The target was a glycosyltransferase family A protein from Pseudomonas aeruginosa.

Target sequence: MGVDVSILMPVYNEVLHLEEALQSISEQGEKLSIEVVCVDDFSTDGTWQLMEQLRNKYNFLKCYKNEKKGKNNAFNFAYERSSGGVVVLLAGDDKLVPNTLRARVDPVLDQDENFITLCKYL

Starting binder sequence: ELEEIYVELNDDGSYLLEIKTPDGKEITFRLRPESSSKEPAMFFKFKNEEDKEFFKKAFKEILEAFDKFF

Co-folded model of the target and the binder:
């Protein structure tokens, strides 16, 4: 009934990559209701100004400034403002392959349990 | 803030993760680590809004714990 997926997106000096990240999300399929909670972690390179511009292009985009520097502070700030039943962590320099979000989320949306999926990233 | 985290390996290779906060509430997750790189690398699915709201107390500490393991 509300947002299906909240993508928590900390950004720091990503003026070159942010639009690509958001475009990849816009391509994830029309049957999921997605919000992107994007939190600027004290960028110095014009990232915030770009976020403000991209808000006009992507209707799912919510933009905030972090209150305390740090990637996990930004994730937590975004979590507190998210409304989706699924919460996805994606940094502003990462992209989604087409149909990846739906493929990973659809199987768990109706299950009556809390669920965590994670990959070894390093 | 967290009071304790309990982890138990299930027979199917997933983990049971139990998280308790100082006010005595508890939330349980099924966790399946992936052996291959996939995007998004991490997501949480909540069965209801009450559990999601409750987890606000623990979210940052869980992220910091995962940084140490994964």
């Amino acid at each position: 009934m509300g947002v299906d997926v909240s993508i928590l997106m900390p950004v720091y000096n990503e003026v070159l990559h942010l639009e690509e990240a958001l475009q990849s999300i816009s391509e994830q399929g029309e049957k999921l209701s997605i919000e992107v909670v994007c939190v600027d972690d004290f960028s110095t390179d014009g990232t915030w100004q770009l976020m403000e511009q991209l808000r006009n292009k992507y209707n799912f985009l919510k933009c905030y400034k972090n209150e305390k520097k740090g990637k996990n502070n930004a994730f937590n700030f975004a979590y507190e403002r998210s409304s989706g039943g699924v919460v996805v962590l994606l940094a502003g320099d990462d992209k989604l392959v087409p149909n990846t979000l739906r493929a990973r989320v659809d199987p768990v949306l109706d299950q009556d349990e809390n669920f965590i999926t994670l990959c070894k990233y390093l | 803030e967290l009071e304790e985290i309990y982890v138990e390996l299930n027979d199917d290779g997933s983990y049971l993760l139990e998280i308790k906060t100082p006010d005595g509430k508890e939330i349980t997750f099924r966790l399946r680590p992936e052996s291959s790189s996939k995007e998004p690398a991490m997501f949480f699915k909540f069965k209801n809004e009450e559990d999601k709201e409750f987890f606000k107390k623990a979210f940052k500490e869980i992220l910091e714990a995962f940084d140490k393991f994964f």

All structures and binding effects here were computed, and only experiments could confirm them.

## Trial 1: Ser35 and Glu39

What the binder swaps Ser35Pro and Glu39Ser did to predicted binding, relative to the starting design, was improve it. Binder loop residue Glu39 had sat near the target's Asp94, whereas serine hydrogen-bonded to the backbone of target Lys95. Relief of charge repulsion plausibly helped, though proline, which made no stable contact, may have stiffened the loop. This variant became the current lead.

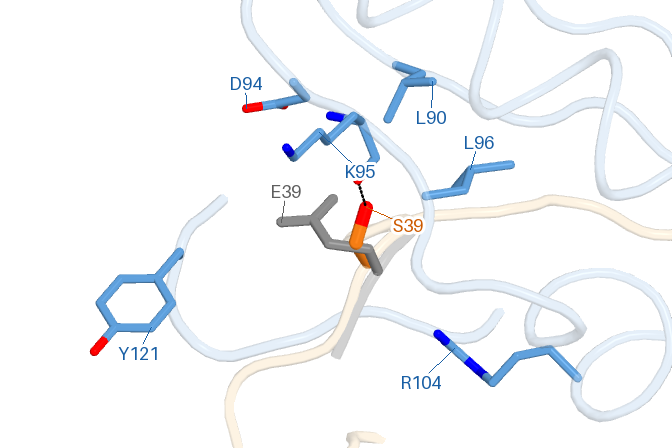
Glu39Ser, with the old side chain gray, the new one orange, and target residues including Asp94 and Lys95 blue. These views use one predicted model apiece and draw its polar contacts as dashes; a bond that most other predictions lack is treated as absent in the text.

## Trial 2: Pro40 and Lys52

Pro40Leu with Lys52Arg was expected to weaken the complex. Binder loop position 40 traded the target's Val88 and Arg104 for Asp94 and Tyr121. In the binder's helix, arginine preserved the hydrogen bonds of Lys52, but nearby Lys56 lost hold of target Glu80. Either swap could have been responsible, and neither was kept.

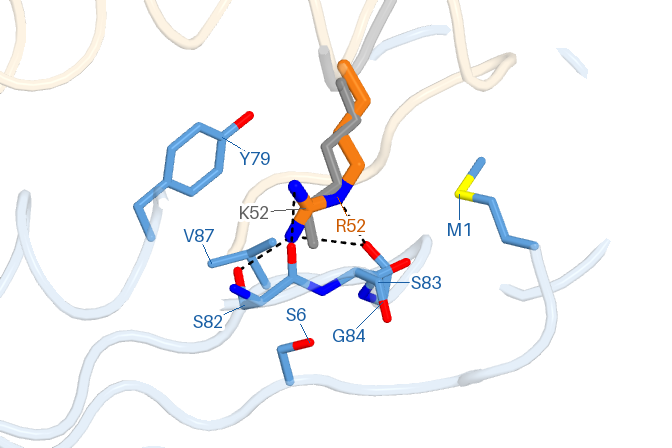
Lys52Arg beside target Tyr79, Ser82, Ser83 and Gly84.

## Trial 3: Arg30 and Pro33

When it came to Arg30Lys and Pro33Val, modelled binding stayed about where it was. On this binder strand, lysine retained the backbone pairing but lacked arginine's salt bridge to target Glu113, while valine settled against target Leu118 and Lys120. Loss and gain may have cancelled, and the current lead stood.

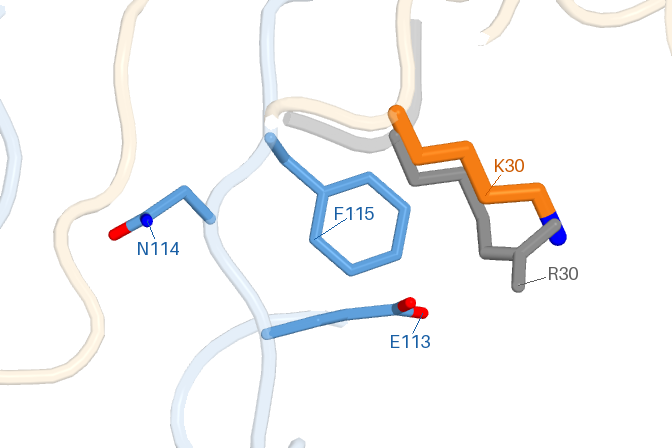
Arg30Lys with target Glu113, Asn114 and Phe115.

## Trial 4: Arg32 and Lys52

Arg32Ser with Lys52Leu sharply reduced predicted binding and was discarded. The binder's Arg32 had rested against target Phe115, and its Lys52 had hydrogen-bonded to target Ser82 and Gly84, which a leucine side chain cannot do. The variant could not be placed reliably on the target, leaving the cause uncertain.

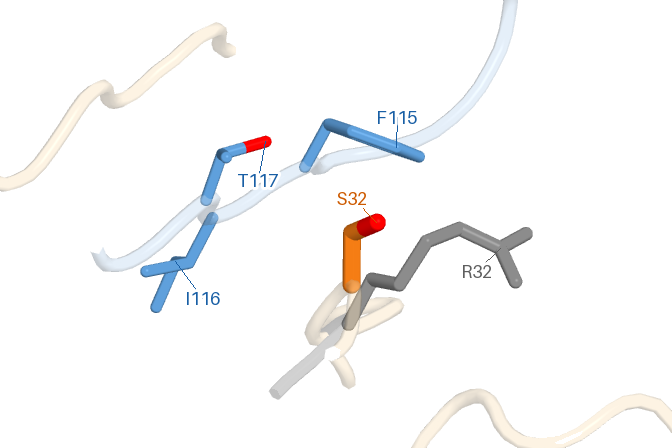
Arg32Ser with target Phe115, Ile116 and Thr117.

## Trial 5: Pro40, Met42 and Lys52

Pro40Leu, Met42Ala and Lys52Arg were expected to weaken the complex greatly, and were dropped. Only Met42Ala distinguished this from the milder loss in trial 2. Alanine still paired with target Leu89 through the strand backbone but could not reach Leu118 or Leu122, suggesting that methionine's long nonpolar side chain mattered, at least in this background.

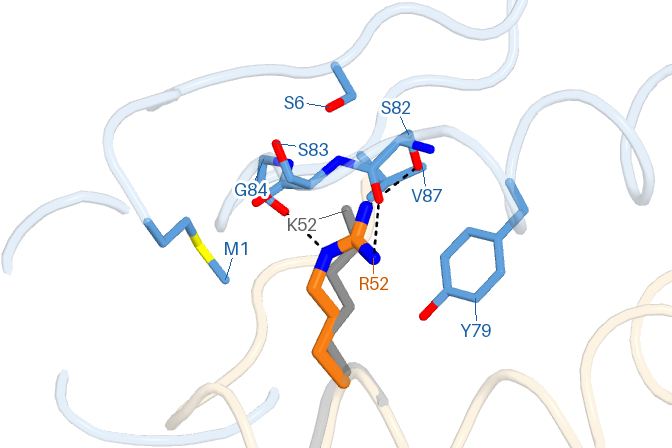
Lys52Arg with target Tyr79 and Ser82 through Gly84.

## Trial 6: Ser37, Leu63 and Phe70

As for Ser37Thr, Leu63Glu and Phe70Tyr, computed binding got worse, so the current lead stayed. Binder Leu63 had nestled against target Asn72, Phe75 and Leu89, a largely nonpolar patch probably ill suited to a charge; glutamate only grazed target Lys71. Tyrosine lost phenylalanine's contact with target Leu118, and binder position 37 remained peripheral.

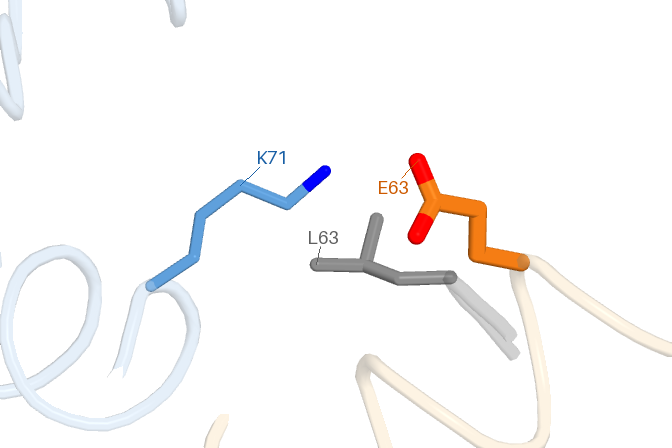
Leu63Glu near target Lys71, with the old binder overlaid on the new pose.

## Trial 7: Phe29 and Asp51

What Phe29Thr and Asp51Asn did to predicted binding was cut it severely, and both were rejected. The binder's Phe29 had covered target Asn114, Phe115 and Ile116, whereas threonine offered only a hydrogen bond to the Ile116 backbone. Since asparagine preserved the bond from binder position 51 to target Asn114, the missing ring seemed the likelier cause.

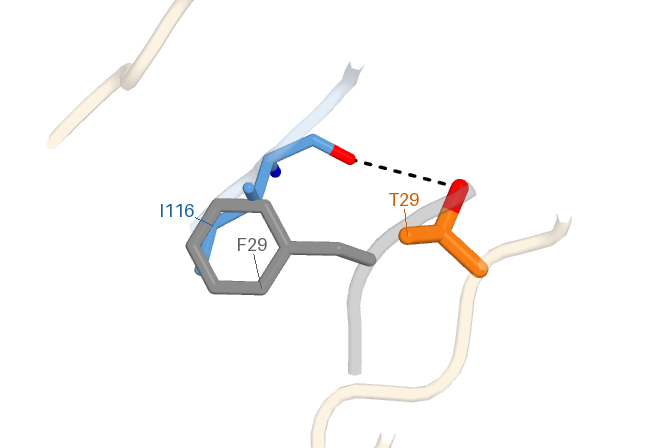
Phe29Thr near target Ile116, with the old binder overlaid on the new pose.

## Trial 8: Leu17, Lys45 and Lys47

Leu17Phe, Lys45Glu and Lys47Leu were expected to leave the complex much weaker, and the variant was set aside. Binder Leu17 had only skimmed the target, and Lys47 had lain against the target's Asp112 and Glu113. Binder Lys45 had donated hydrogen bonds to the target backbone at Val108, Gln111 and Glu113, a role glutamate cannot fill. That was a plausible cause, but no trustworthy bound structure emerged to check it.

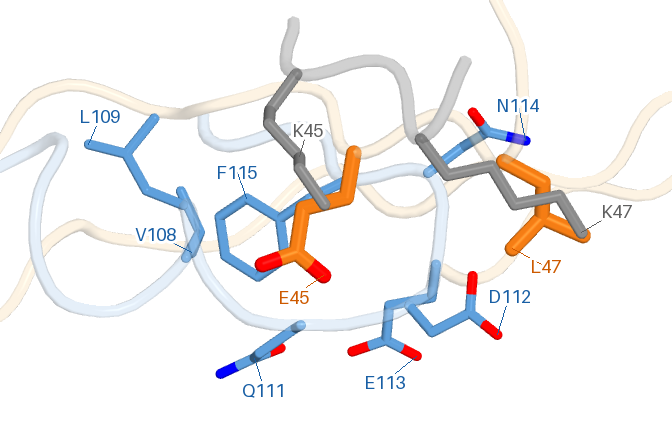
Lys45Glu and Lys47Leu near target Val108, Gln111 and Glu113, with the variant overlaid on the earlier design's pose.

## Trial 9: Phe46, Leu63 and Phe70

With Phe46Tyr, Leu63Phe and Phe70His, modelled binding got far worse, and none was retained. The original binder residues had all made nonpolar contacts, including Phe46 with target Tyr79 and Val87. An added hydroxyl, extra bulk or a more polar ring could each have spoiled the fit, but the variant's placement was too uncertain to tell.

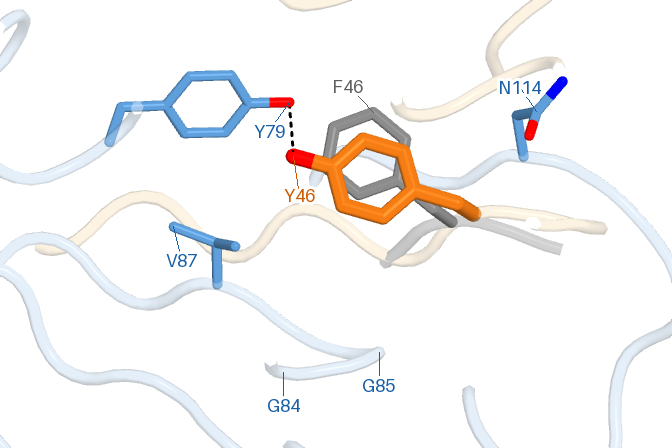
Phe46Tyr with target Tyr79, Gly85 and Val87.

## Trial 10: Ile27, Asp67 and Phe70

The effect of Ile27Val, Asp67Tyr and Phe70Met was a large drop in predicted binding, leaving the current lead in place. Binder position 27 stayed marginal. Tyrosine gave up aspartate's hydrogen bond to target Asn72 and took over contact with target Leu118, while methionine met target Lys120 instead. Binder Ala41 also lost its backbone pairing with target Cys119, so the rearrangement may have disturbed the strands.

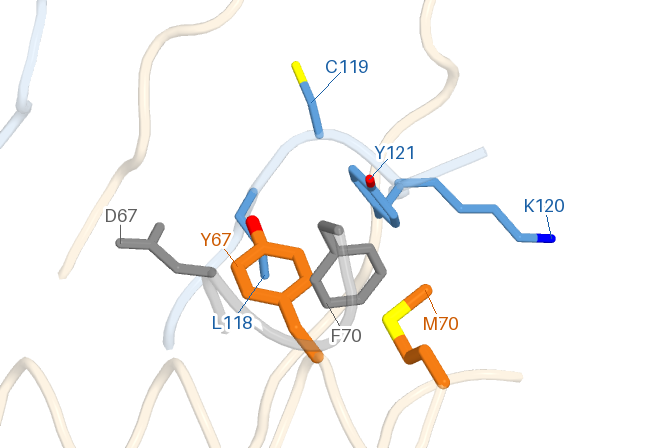
Phe70Met and Asp67Tyr near target Leu118 and Lys120, with the old binder overlaid on the new pose.

## Trial 11: Lys45, Phe59 and Lys60

Lys45Phe, Phe59Ser and Lys60Phe were expected to weaken the complex substantially, and were not adopted. Binder position 45 lost its side-chain hydrogen bonds, and position 60 its bond to target Asn73. Binder Phe59 had fitted among target Leu8, Phe75, Asn76, Tyr79 and Leu89, whereas serine merely hydrogen-bonded to Asn76, probably leaving nonpolar surface uncovered.

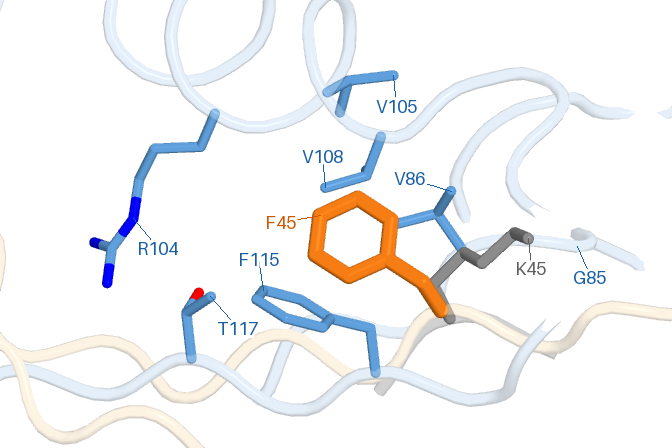
Lys45Phe with target Val86, Val108 and Phe115.

## Trial 12: Leu31, Lys47 and Phe55

When it came to Leu31Met, Lys47Leu and Phe55Met, predicted binding got better. On the binder's strand, Met31 reached target Leu118 as well as Ile116. Loop residue Leu47 kept lysine's contacts and lay more closely against target Asn114. In the helix, Met55 leaned on target Tyr79, which phenylalanine had only brushed. Flexible nonpolar side chains may have fitted these surfaces better, though no swap could be credited alone. All three entered the current lead.

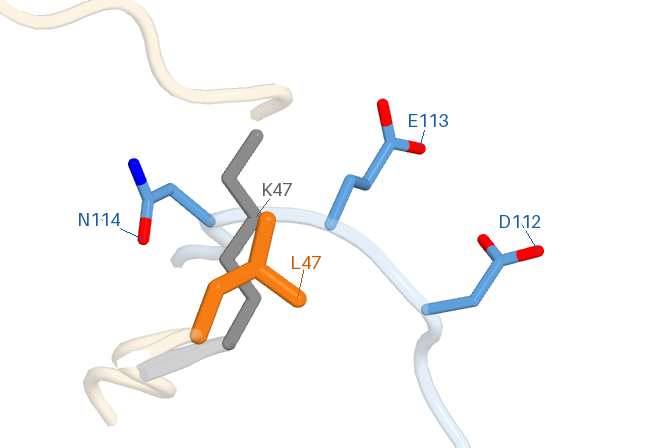
Lys47Leu with target Asp112, Glu113 and Asn114.

## Trial 13: Ala41, Met42 and Lys52

What Ala41Glu, Met42Ala and Lys52Arg did to computed binding was reduce it drastically, and they were discarded. All three positions lost stable contact, including the strand's backbone pairing with target Cys119 and Leu89. Because Met42Ala and Lys52Arg had stayed engaged in trial 5, the larger, charged glutamate may have added to the disruption.

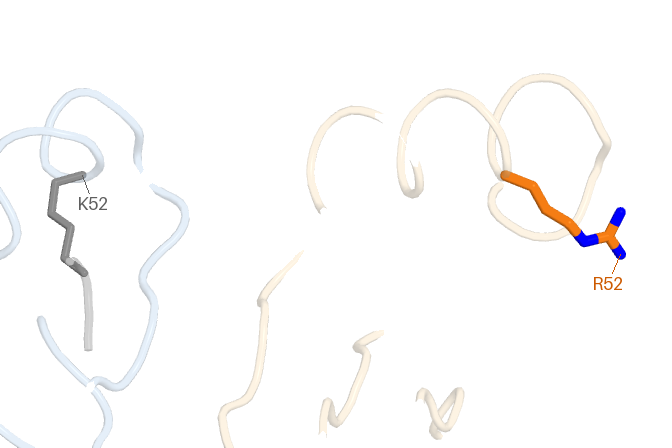
Lys52Arg, with the old binder overlaid on the new pose and no target residue near enough to draw.

## Trial 14: Arg30, Phe43 and Glu61

Arg30Lys, Phe43Thr and Glu61Gln were expected to weaken the complex, so the current lead held. Threonine kept the backbone pairing with target Thr117 but lost the ring's contacts with target Val88, Arg104, Val105 and Val108. This seemed the likeliest cause, since binder position 61 made no lasting contact and Arg30Lys, again missing its salt bridge, had been tolerated alongside Pro33Val.

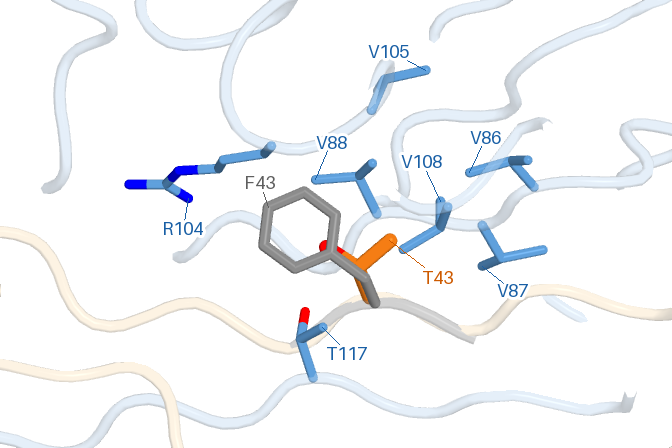
Phe43Thr with target Val88, Arg104, Val105, Val108 and Thr117.

## Trial 15: Glu34, Asp51 and Phe59

For Glu34Tyr, Asp51Glu and Phe59Lys, modelled binding got much worse, and none was carried forward. The swaps removed the acid paired with target Arg104, lengthened the one bonded to target Asn114, and put a charge where a ring had met target Leu8, Tyr79 and Leu89. Without a dependable model of the complex, these remained only possible causes.

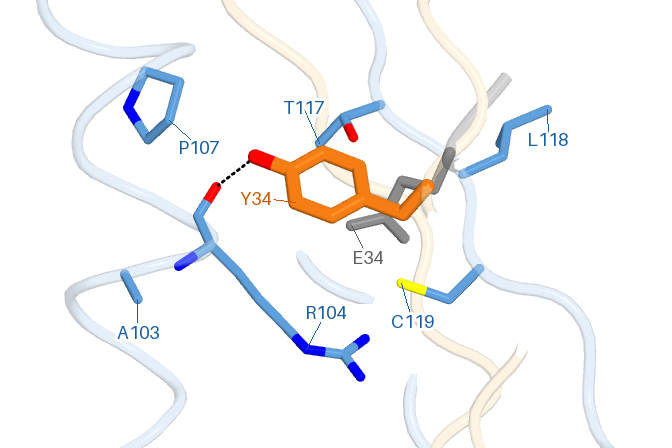
Glu34Tyr with target Arg104, Thr117 and Leu118.

## Trial 16: Glu34, Phe43 and Lys52

Relative to the current lead, Glu34Val, Phe43Thr and Lys52Arg reduced predicted binding and were not kept. Valine preserved the backbone bond to target Leu118 but lost the salt bridge to target Arg104, and threonine again left the target's valine cluster uncovered. Arginine retained lysine's contacts, making the other swaps the more apparent explanations.

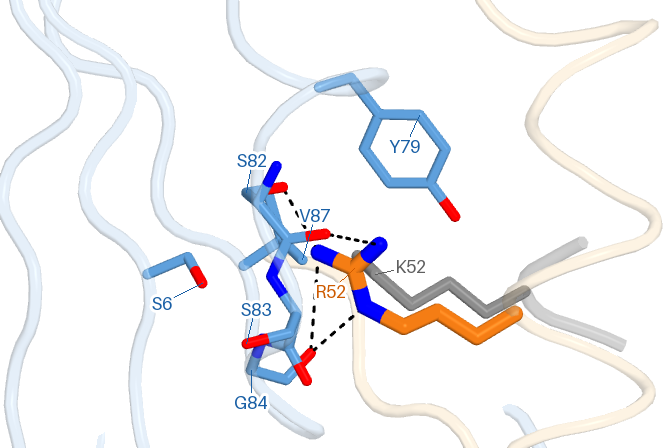
Lys52Arg with target Tyr79, Ser82, Ser83 and Gly84.

## The best design

The best design carried Leu31Met, Ser35Pro, Glu39Ser, Lys47Leu and Phe55Met, from trials 1 and 12, and was predicted to bind far better than the start.

Final binder sequence: ELEEIYVELNDDGSYLLEIKTPDGKEITFRMRPEPSSKSPAMFFKFLNEEDKEFMKKAFKEILEAFDKFF

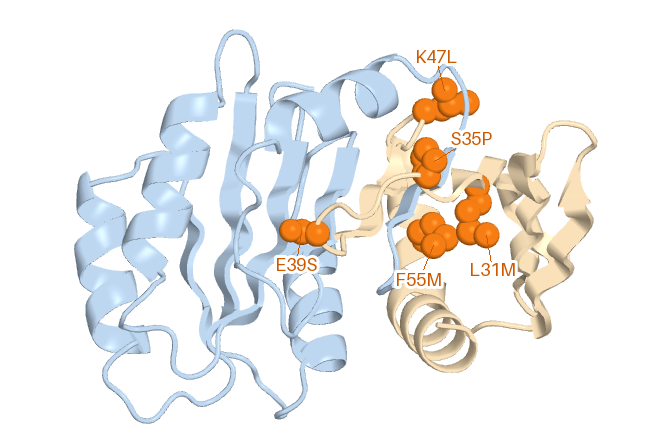
The whole final complex, with the target pale blue, the binder pale orange and side chains that differ from the start as orange spheres.

## What the target wants

The predictions favored a binder whose residues 30–34 and 41–46 paired, backbone to backbone, with the target's Asn114–Cys119 and Gly85–Leu89 stretches. Around that pairing they favored large nonpolar binder side chains: Met42 reaching target Leu118, Phe43 among the target's valines, Phe29 over target Ile116, and Phe46, Phe59 and Leu63 around target Tyr79 and Leu89. Methionines at binder positions 31 and 55 and leucine at 47 helped as a set.

The favored polar contacts ran from binder Lys45 and Lys52 to target backbone oxygens, from binder Glu34 to target Arg104, and from binder Asp67 to target Asn72. A neutral serine at binder position 39, together with Pro35, was preferred to an acid near target Asp94.

Because the swaps came in groups, most single-position preferences remained inferences. The predictions argued against designs that shrank binder residues 29, 42, 43 or 59, put charges at 41, 59 or 63, or replaced the lysines at 45 and 52.